A binder for this site had to solve a problem of mixed chemistry. The target, a HEPN domain-containing protein from Enterobacterales, presented a largely helical surface on which leucine, methionine and valine lay among arginines and acidic residues. A partner needed to cover the nonpolar groups without stranding their charged neighbors. All structures and binding effects described here were predicted by computation, and none was measured in a laboratory.

Target sequence: MMPVTADDFLKSALSFEDCRHEMTLRNRVSRAYYGAYLLARDVQIASKIKAPNGRGGVHAQLIDYYRQEMNPEMGSVSQREIAGLLSMAKVLRTKADYKLNILIPASDGSTAVRCAQDVHLIIKNHG

Starting nanobody sequence: DVQLVESGGGLVQPGGSLRLSCAASESNFSKFSRAWYRQGPGEQRELVAVIWLDGFTNYADSVKGRFTISRDNAKNMVYLLMSNLRPEDTAVYYCNRFSDSPWGQGTQVTVSS

A model of the two together, with the target as the first chain:
Amino acid sequence: MMPVTADDFLKSALSFEDCRHEMTLRNRVSRAYYGAYLLARDVQIASKIKAPNGRGGVHAQLIDYYRQEMNPEMGSVSQREIAGLLSMAKVLRTKADYKLNILIPASDGSTAVRCAQDVHLIIKNHG
Amino acid sequence: DVQLVESGGGLVQPGGSLRLSCAASESNFSKFSRAWYRQGPGEQRELVAVIWLDGFTNYADSVKGRFTISRDNAKNMVYLLMSNLRPEDTAVYYCNRFSDSPWGQGTQVTVSS
């Protein structure tokens, strides 16, 4: 019984339509990233294998979990693709959330959404 | 365990064309999406183009209509065909598998009159 899920974050990102307002675009990118991140984290938690305690924050550590193919129930290529998709979306999210002095391109929105959709698809087809 | 070698850069006049190449030493090359990035002087690295596994492509707004990403899975190659080049396209260009592997040295593109 959860108030929200990772899917709700992706649905929120998809609810932002093509618009010219900078914050709408930034919100789309951020919600898409977290939709991917939270689902990938749920899978890592369910695996009962902790992400590596390496450099960077919890986002980088989750990406390293997939890059190092640490989930024995998921194929090597699937894990490495998830790592790549999360890495791409994380860069876009960092710009959208923290770089106040730049305008982000509209293509960042569509790319972040595609990354999140692909993460969800890989996990759904593997589960 | 992945090496990426970018080439094809150079000095070109505005309006000119270049084709960048990226050789990847990866056994599962065809199973990953590929991207080109660029980094201008004093700027952060930015995404330029993506080619997804299904062949769909995305482009940064600043290059859409002028740049074309493609791949040759038989040769483990990714390409970026750049046309109608502008001075603001001046940057070091890199290919990568979504920033999840080490960056290569890149290839310098300089557009000046």
């Amino acid at each position: 019984m959860m108030p929200v899920t990772a899917d709700d974050f992706l649905k929120s990102a998809l609810s932002f339509e093509d618009c010219r307002h900078e914050m709408t675009l930034r919100n789309r990118v951020s919600r898409a990233y977290y939709g991917a991140y939270l689902l990938a984290r749920d899978v890592q938690i369910a695996s009962k294998i902790k992400a590596p305690n390496g450099r960077g924050g919890v986002h980088a550590q989750l990406i390293d979990y997939y890059r190092q193919e640490m989930n024995p129930e998921m194929g090597s290529v699937s894990q490495r693709e998830i790592a790549g998709l999360l890495s791409m979306a994380k860069v876009l999210r960092t710009k959208a959330d923290y770089k106040l002095n730049i305008l982000i391109p509209a293509s960042d929105g569509s790319t972040a959404v595609r990354c999140a959709q692909d993460v969800h698809l890989i996990i759904k087809n593997h589960g | 365990d992945v090496q990426l070698v970018e080439s094809g850069g150079g000095l070109v006049q505005p309006g000119g064309s270049l084709r960048l190449s990226c050789a990847a030493s990866e056994s599962n090359f065809s199973k990953f999406s590929r991207a080109w990035y660029r980094q201008g002087p004093g700027e952060q690295r930015e995404l330029v183009a993506v080619i997804w596994l299904d062949g769909f492509t995305n482009y940064a707004d600043s290059v859409k209509g002028r740049f074309t990403i493609s791949r040759d899975n038989a040769k483990n190659m990714v390409y970026l065909l750049m046309s109608n080049l502008r001075p603001e396209d001046t940057a070091v260009y890199y290919c990568n598998r979504f920033s999840d592997s080490p960056w290569g040295q890149g290839t310098q593109v300089t557009v000046s009159s």

Residues are numbered sequentially along each chain, without an antibody numbering scheme. In the starting model, the binder's CDR1 lay against target V77, R80 and E81, its CDR2 reached L85, S110, R114 and C115, and its CDR3 met R67, G84, L85 and M88. Each mutant was made from the best design so far, called the template, and compared with it.

When K31F/D100W was engineered into the binder, the target was predicted to find it a looser partner. In CDR1, K31 had rested on target V77, while D100 in CDR3 had touched target R67. Both substitutions exchanged a charge for a bulky ring, but no reliable complex emerged to show which was at fault. The template was unchanged.

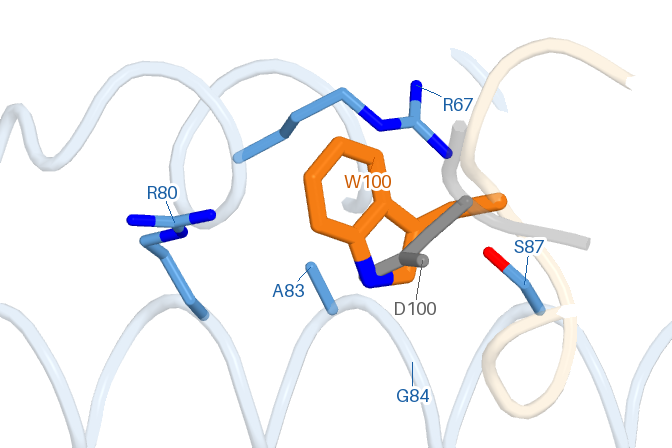
D100W laid onto the template's pose near target R67, R80 and S87, with the old side chain gray, the new one orange and target residues blue. Here and below, any dashes link polar atoms that lie close in one sampled model; the discussion ignores those that don't recur across predictions.

For F32Y, the prediction in a word was better. The binder's phenylalanine had lain against target R80 and E81, whereas the tyrosine settled on V77, and the backbone of neighboring S33 gained a hydrogen bond to target E81. The added hydroxyl may have favored a small rearrangement of CDR1. This mutant became the template.

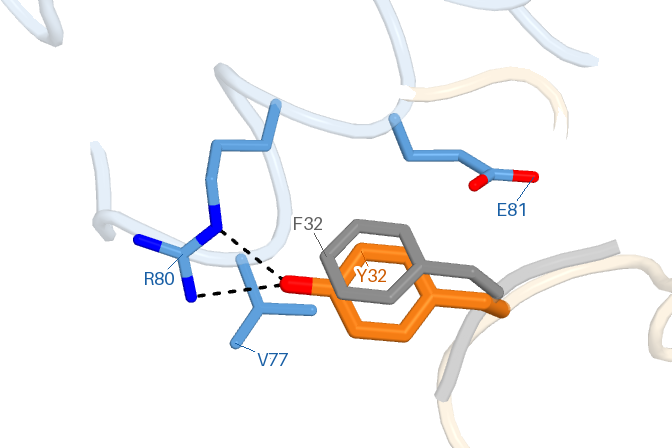
F32Y beside target V77, R80 and E81.

The consequence of F98I/S99D was a large improvement in predicted binding. In CDR3, I98 covered the same target residues as the phenylalanine, G84, L85 and M88. S99 had touched target R80, but D99 hydrogen-bonded to S87 and, through its backbone, to R67. Binder D100 left R67 for a salt bridge with target R80, and framework D61 gained a hydrogen bond to target S107. Either a better nonpolar fit or the new polar bonds could have been responsible, and both substitutions were carried forward.

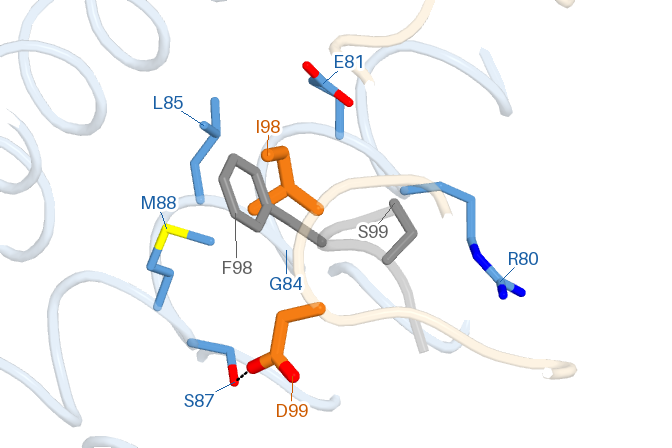
F98I/S99D among target R80, G84, L85, S87 and M88.

Following K31R/W52F, the target was expected to be bound better than by the template. R31 rested on target V77, which the lysine by then only grazed. In CDR2, F52 kept the tryptophan's contacts with target L85 and R114 and added C115. The smaller ring perhaps let the loop sit closer, since binder L53, F56 and N58 gained contacts with target E81, R114 and S107, respectively. Although D61 and D99 lost some hydrogen bonds, the pair entered the template.

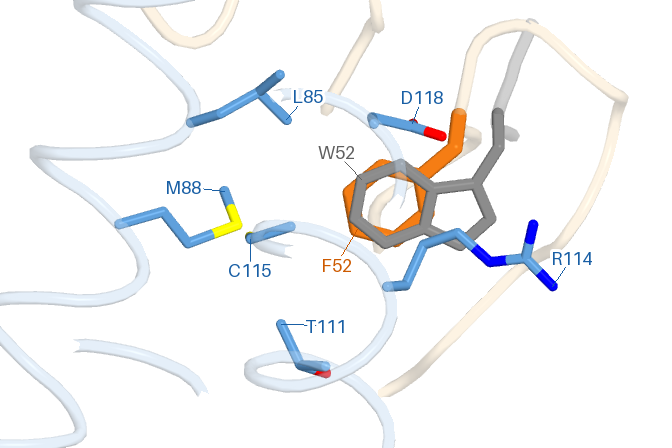
W52F beside target L85, R114 and C115.

With R31Y/Y32W built in, the nanobody was predicted to be a far looser partner. Both original side chains had lain on target V77, and the mutant could not be placed with confidence. Two adjacent large rings may have crowded CDR1 around this small valine. Neither was retained.

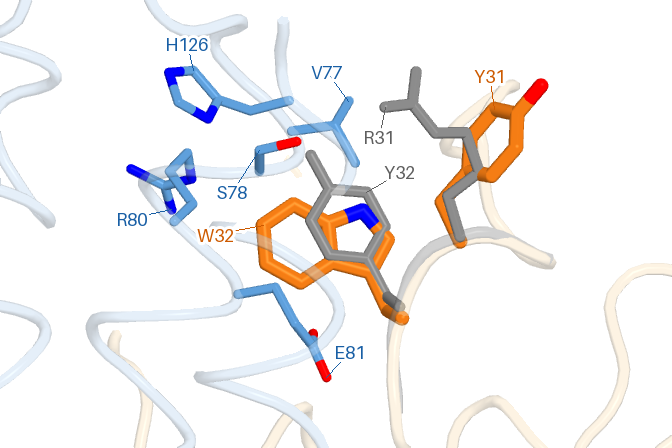
R31Y/Y32W near target V77, S78, R80 and E81.

The computed verdict on F52I/I98V was much worse. I52 kept target R114 but lost L85 and C115, and V98 kept G84 and M88 but also lost L85. Binder D99 came away from target R80, and a new hydrogen bond from R31 to target S78 did not compensate. Shrinking both side chains probably left L85 poorly covered, and the template stood.

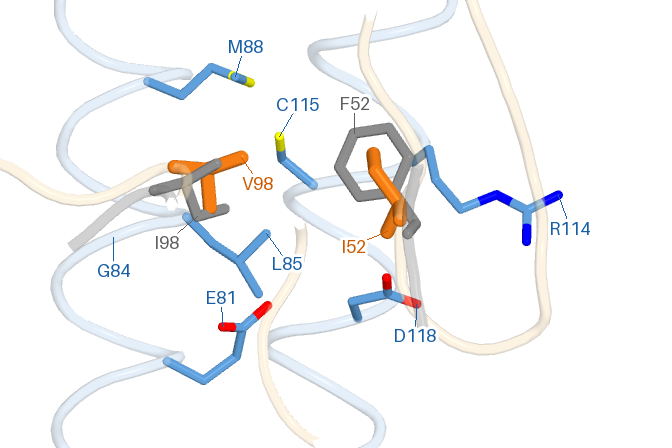
F52I/I98V around target G84, L85, M88, R114 and C115.

Under Y32F/F56S, modelled binding held about steady. F32 stayed on target V77 and added R80, while S56 in CDR2 scarcely reached target R114, against which the phenylalanine had rested. Binder N58 lost its hydrogen bond to the backbone of target S107. Either the tyrosine hydroxyl and the ring at 56 mattered little in this setting, or opposing effects canceled. The template kept Y32 and F56.

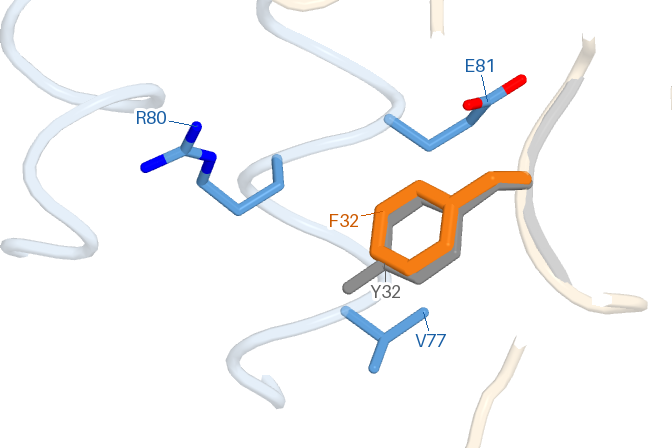
Y32F beside target V77, R80 and E81.

After N28D, the target was predicted to be bound about as well as before. Asparagine and aspartate are nearly the same shape, and each touched target V77 from CDR1. The new charge found no evident partner, and the substitution was not adopted.

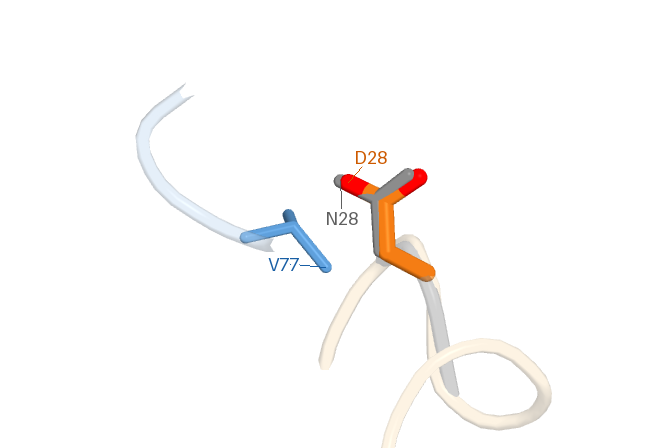
N28D beside target V77.

Engineering R31Y/I98W into the template gave what was expected to be a far looser partner. R31 had contacted target V77, and I98 had covered G84, L85 and M88, but the mutant yielded no dependable model. Tryptophan may have been too large to lie against the helix at G84. However, R31Y had already appeared in one failed pair and could have been responsible. Both were discarded.

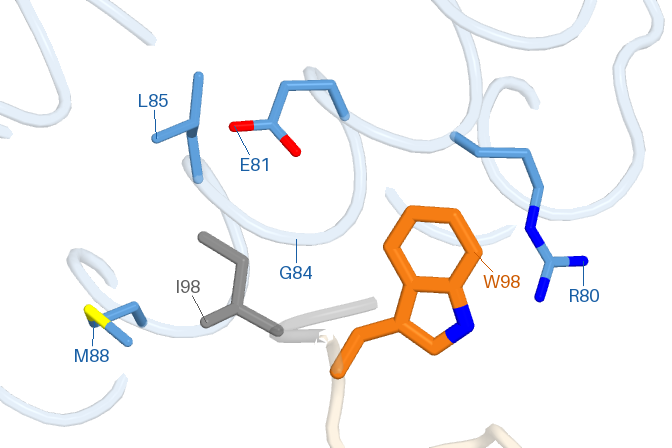
I98W laid onto the template's pose near target G84, L85 and M88.

Summed up in a word, the prediction for Y59L/D100S was worse. The backbone of Y59 in CDR2 had hydrogen-bonded to target S107, and D100 had brushed target R67, but neither replacement kept a stable contact. Binder L53 also lost target E81, although F56 gained S110. Removing an acid near the target's arginines may have contributed, and the template was kept.

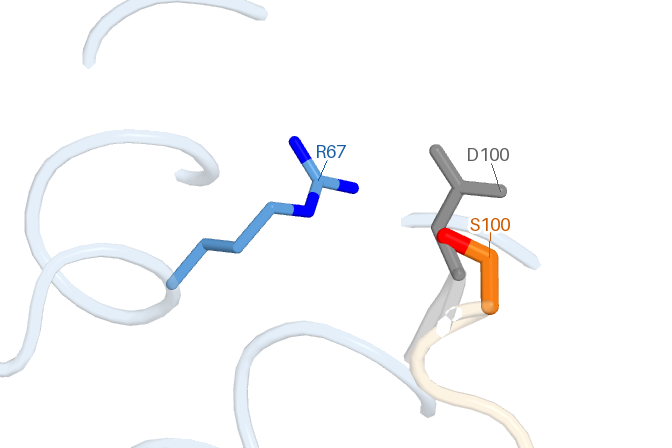
D100S near target R67.

For F52S/F56Y, the computed consequence was a steep decline in binding. F52 had spanned target L85, R114 and C115, with F56 also on R114, and no trustworthy pose was found without them. Serine could hardly replace a phenyl ring on that surface, so it was the likelier cause, though it was not tested alone. The pair was set aside.

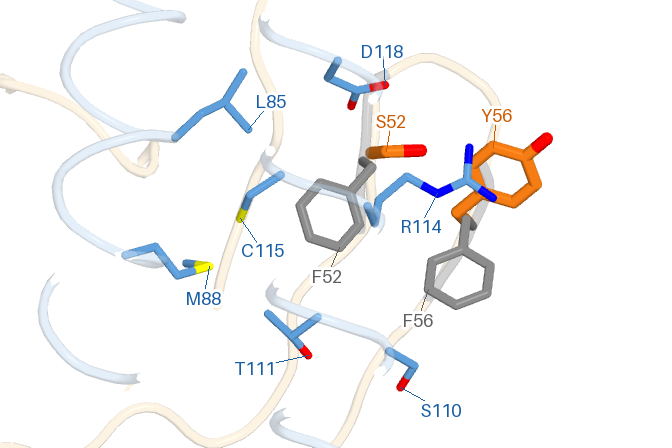
F52S/F56Y laid onto the template's pose near target L85, R114 and C115.

Following S33A/I98Q, the target was expected to be bound far less well, and the template stayed. In CDR1, S33 had hydrogen-bonded to target E81 through both backbone and side chain, and alanine lacked the hydroxyl. Glutamine put a polar amide where I98 had covered target G84, L85 and M88. Either change might explain why no convincing complex formed.

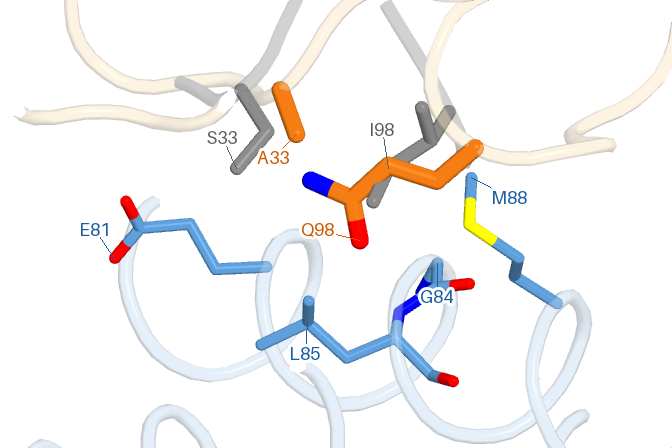
S33A/I98Q near target E81, G84, L85 and M88.

Once L53F/Y59S was introduced, the target was predicted to find the nanobody a tighter partner. L53 in CDR2 had touched only target E81, whereas F53 also reached D118, L121 and I122. S59 gave up the backbone hydrogen bond to target S107, but binder D61 regained its bonds to the backbone of A106 and S107. The added nonpolar contact plausibly outweighed the approach of binder D54 to the like-charged target D118, although the two substitutions were not separated. Both joined the template.

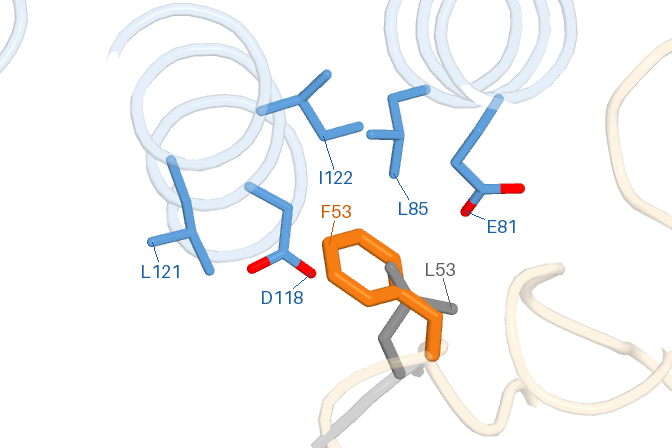
L53F beside target E81, D118, L121 and I122.

The verdict on F52R was much worse predicted binding. The phenyl ring had lain on target L85, R114 and C115, and the arginine mutant had no credible pose. This single substitution isolated the importance of position 52, where a cation probably suited neither the nonpolar surface nor the adjacent R114. F52 was retained.

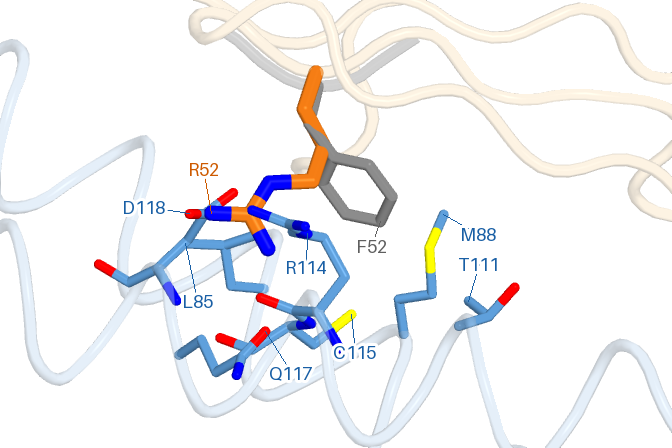
F52R laid onto the template's pose near target L85, R114, C115 and D118.

With V50I, computed binding held roughly level. Both valine and isoleucine at this CDR2 position contacted target M88, so the extra carbon was apparently accommodated without reaching anything new. The template kept valine.

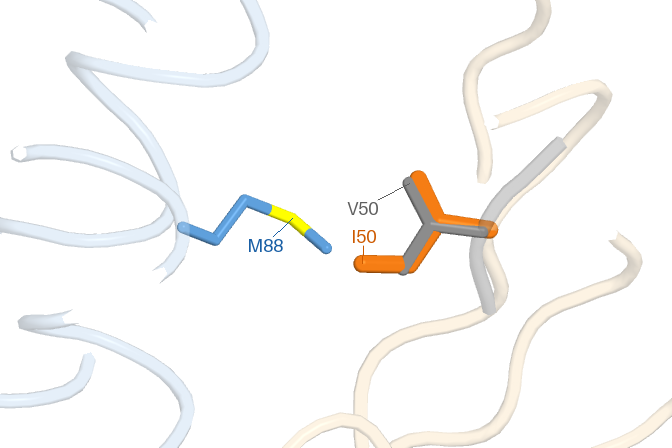
V50I beside target M88.

After D99N/D100S, the target was predicted to be bound less well than by the template. D99, which by now formed a salt bridge with target R80, gave way to an asparagine that hydrogen-bonded to S87 instead. S100 lost the faint contact with target R67, and binder I98 slipped off target L85. Neutralizing both acids probably loosened CDR3 from this basic region, and the mutant was dropped.

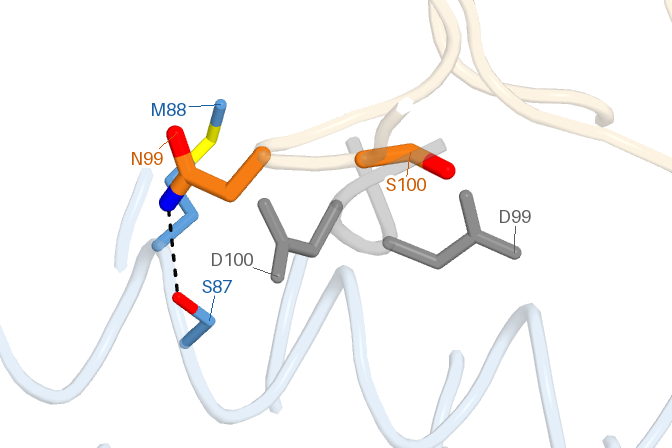
D99N/D100S near target S87 and M88, with the old binder laid onto the new pose.

When S33I/D99Y was engineered in, the expected result was a far looser partner. Isoleucine could not replace the side-chain hydrogen bond from S33 to target E81, nor tyrosine the salt bridge from D99 to target R80. No reliable pose remained to distinguish these losses from crowding, and the template stood.

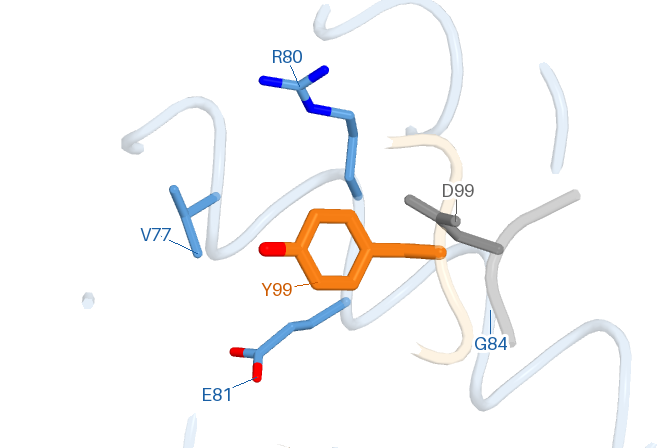
D99Y near target V77, R80, E81 and G84.

The best design was therefore the template reached with L53F/Y59S, carrying K31R/F32Y/W52F/L53F/Y59S/F98I/S99D in all. It had a confidently modelled interface and was predicted to bind far better than the starting nanobody.

Final sequence: DVQLVESGGGLVQPGGSLRLSCAASESNFSRYSRAWYRQGPGEQRELVAVIFFDGFTNSADSVKGRFTISRDNAKNMVYLLMSNLRPEDTAVYYCNRIDDSPWGQGTQVTVSS

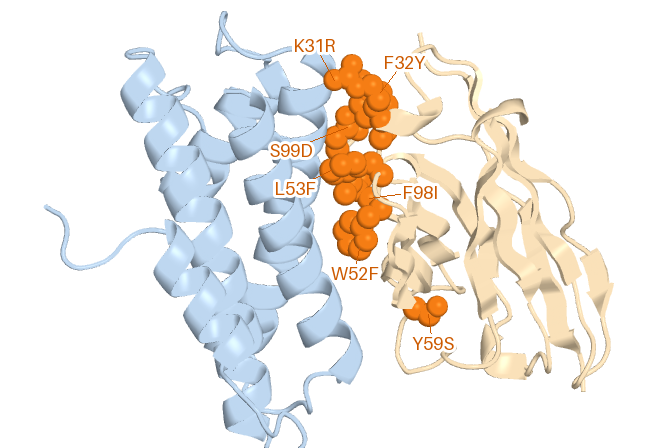
The final complex, with the target pale blue, the binder pale orange and side chains that differ from the start as orange spheres.

The predictions favored a nonpolar center fitted closely around target L85 and M88. Binder position 52 did best with phenylalanine against L85, R114 and C115, and position 98 with isoleucine over G84, L85 and M88, while phenylalanine at 53 extended the interface to L121 and I122. Around this center they favored polar partners: binder S33 for target E81, D99 for R80, D54 for R114, and N58 and D61 for the stretch from A106 to T111. R31 and Y32 covered target V77, and conservative changes at binder positions 28 and 50 made little difference.

The clearest thing to avoid was arginine at 52. On the less certain evidence of paired substitutions, the predictions also disfavored small side chains at 52, valine, glutamine or tryptophan at 98, aromatic rings at 31, and removal of the S33 hydroxyl or the acids at 99 and 100.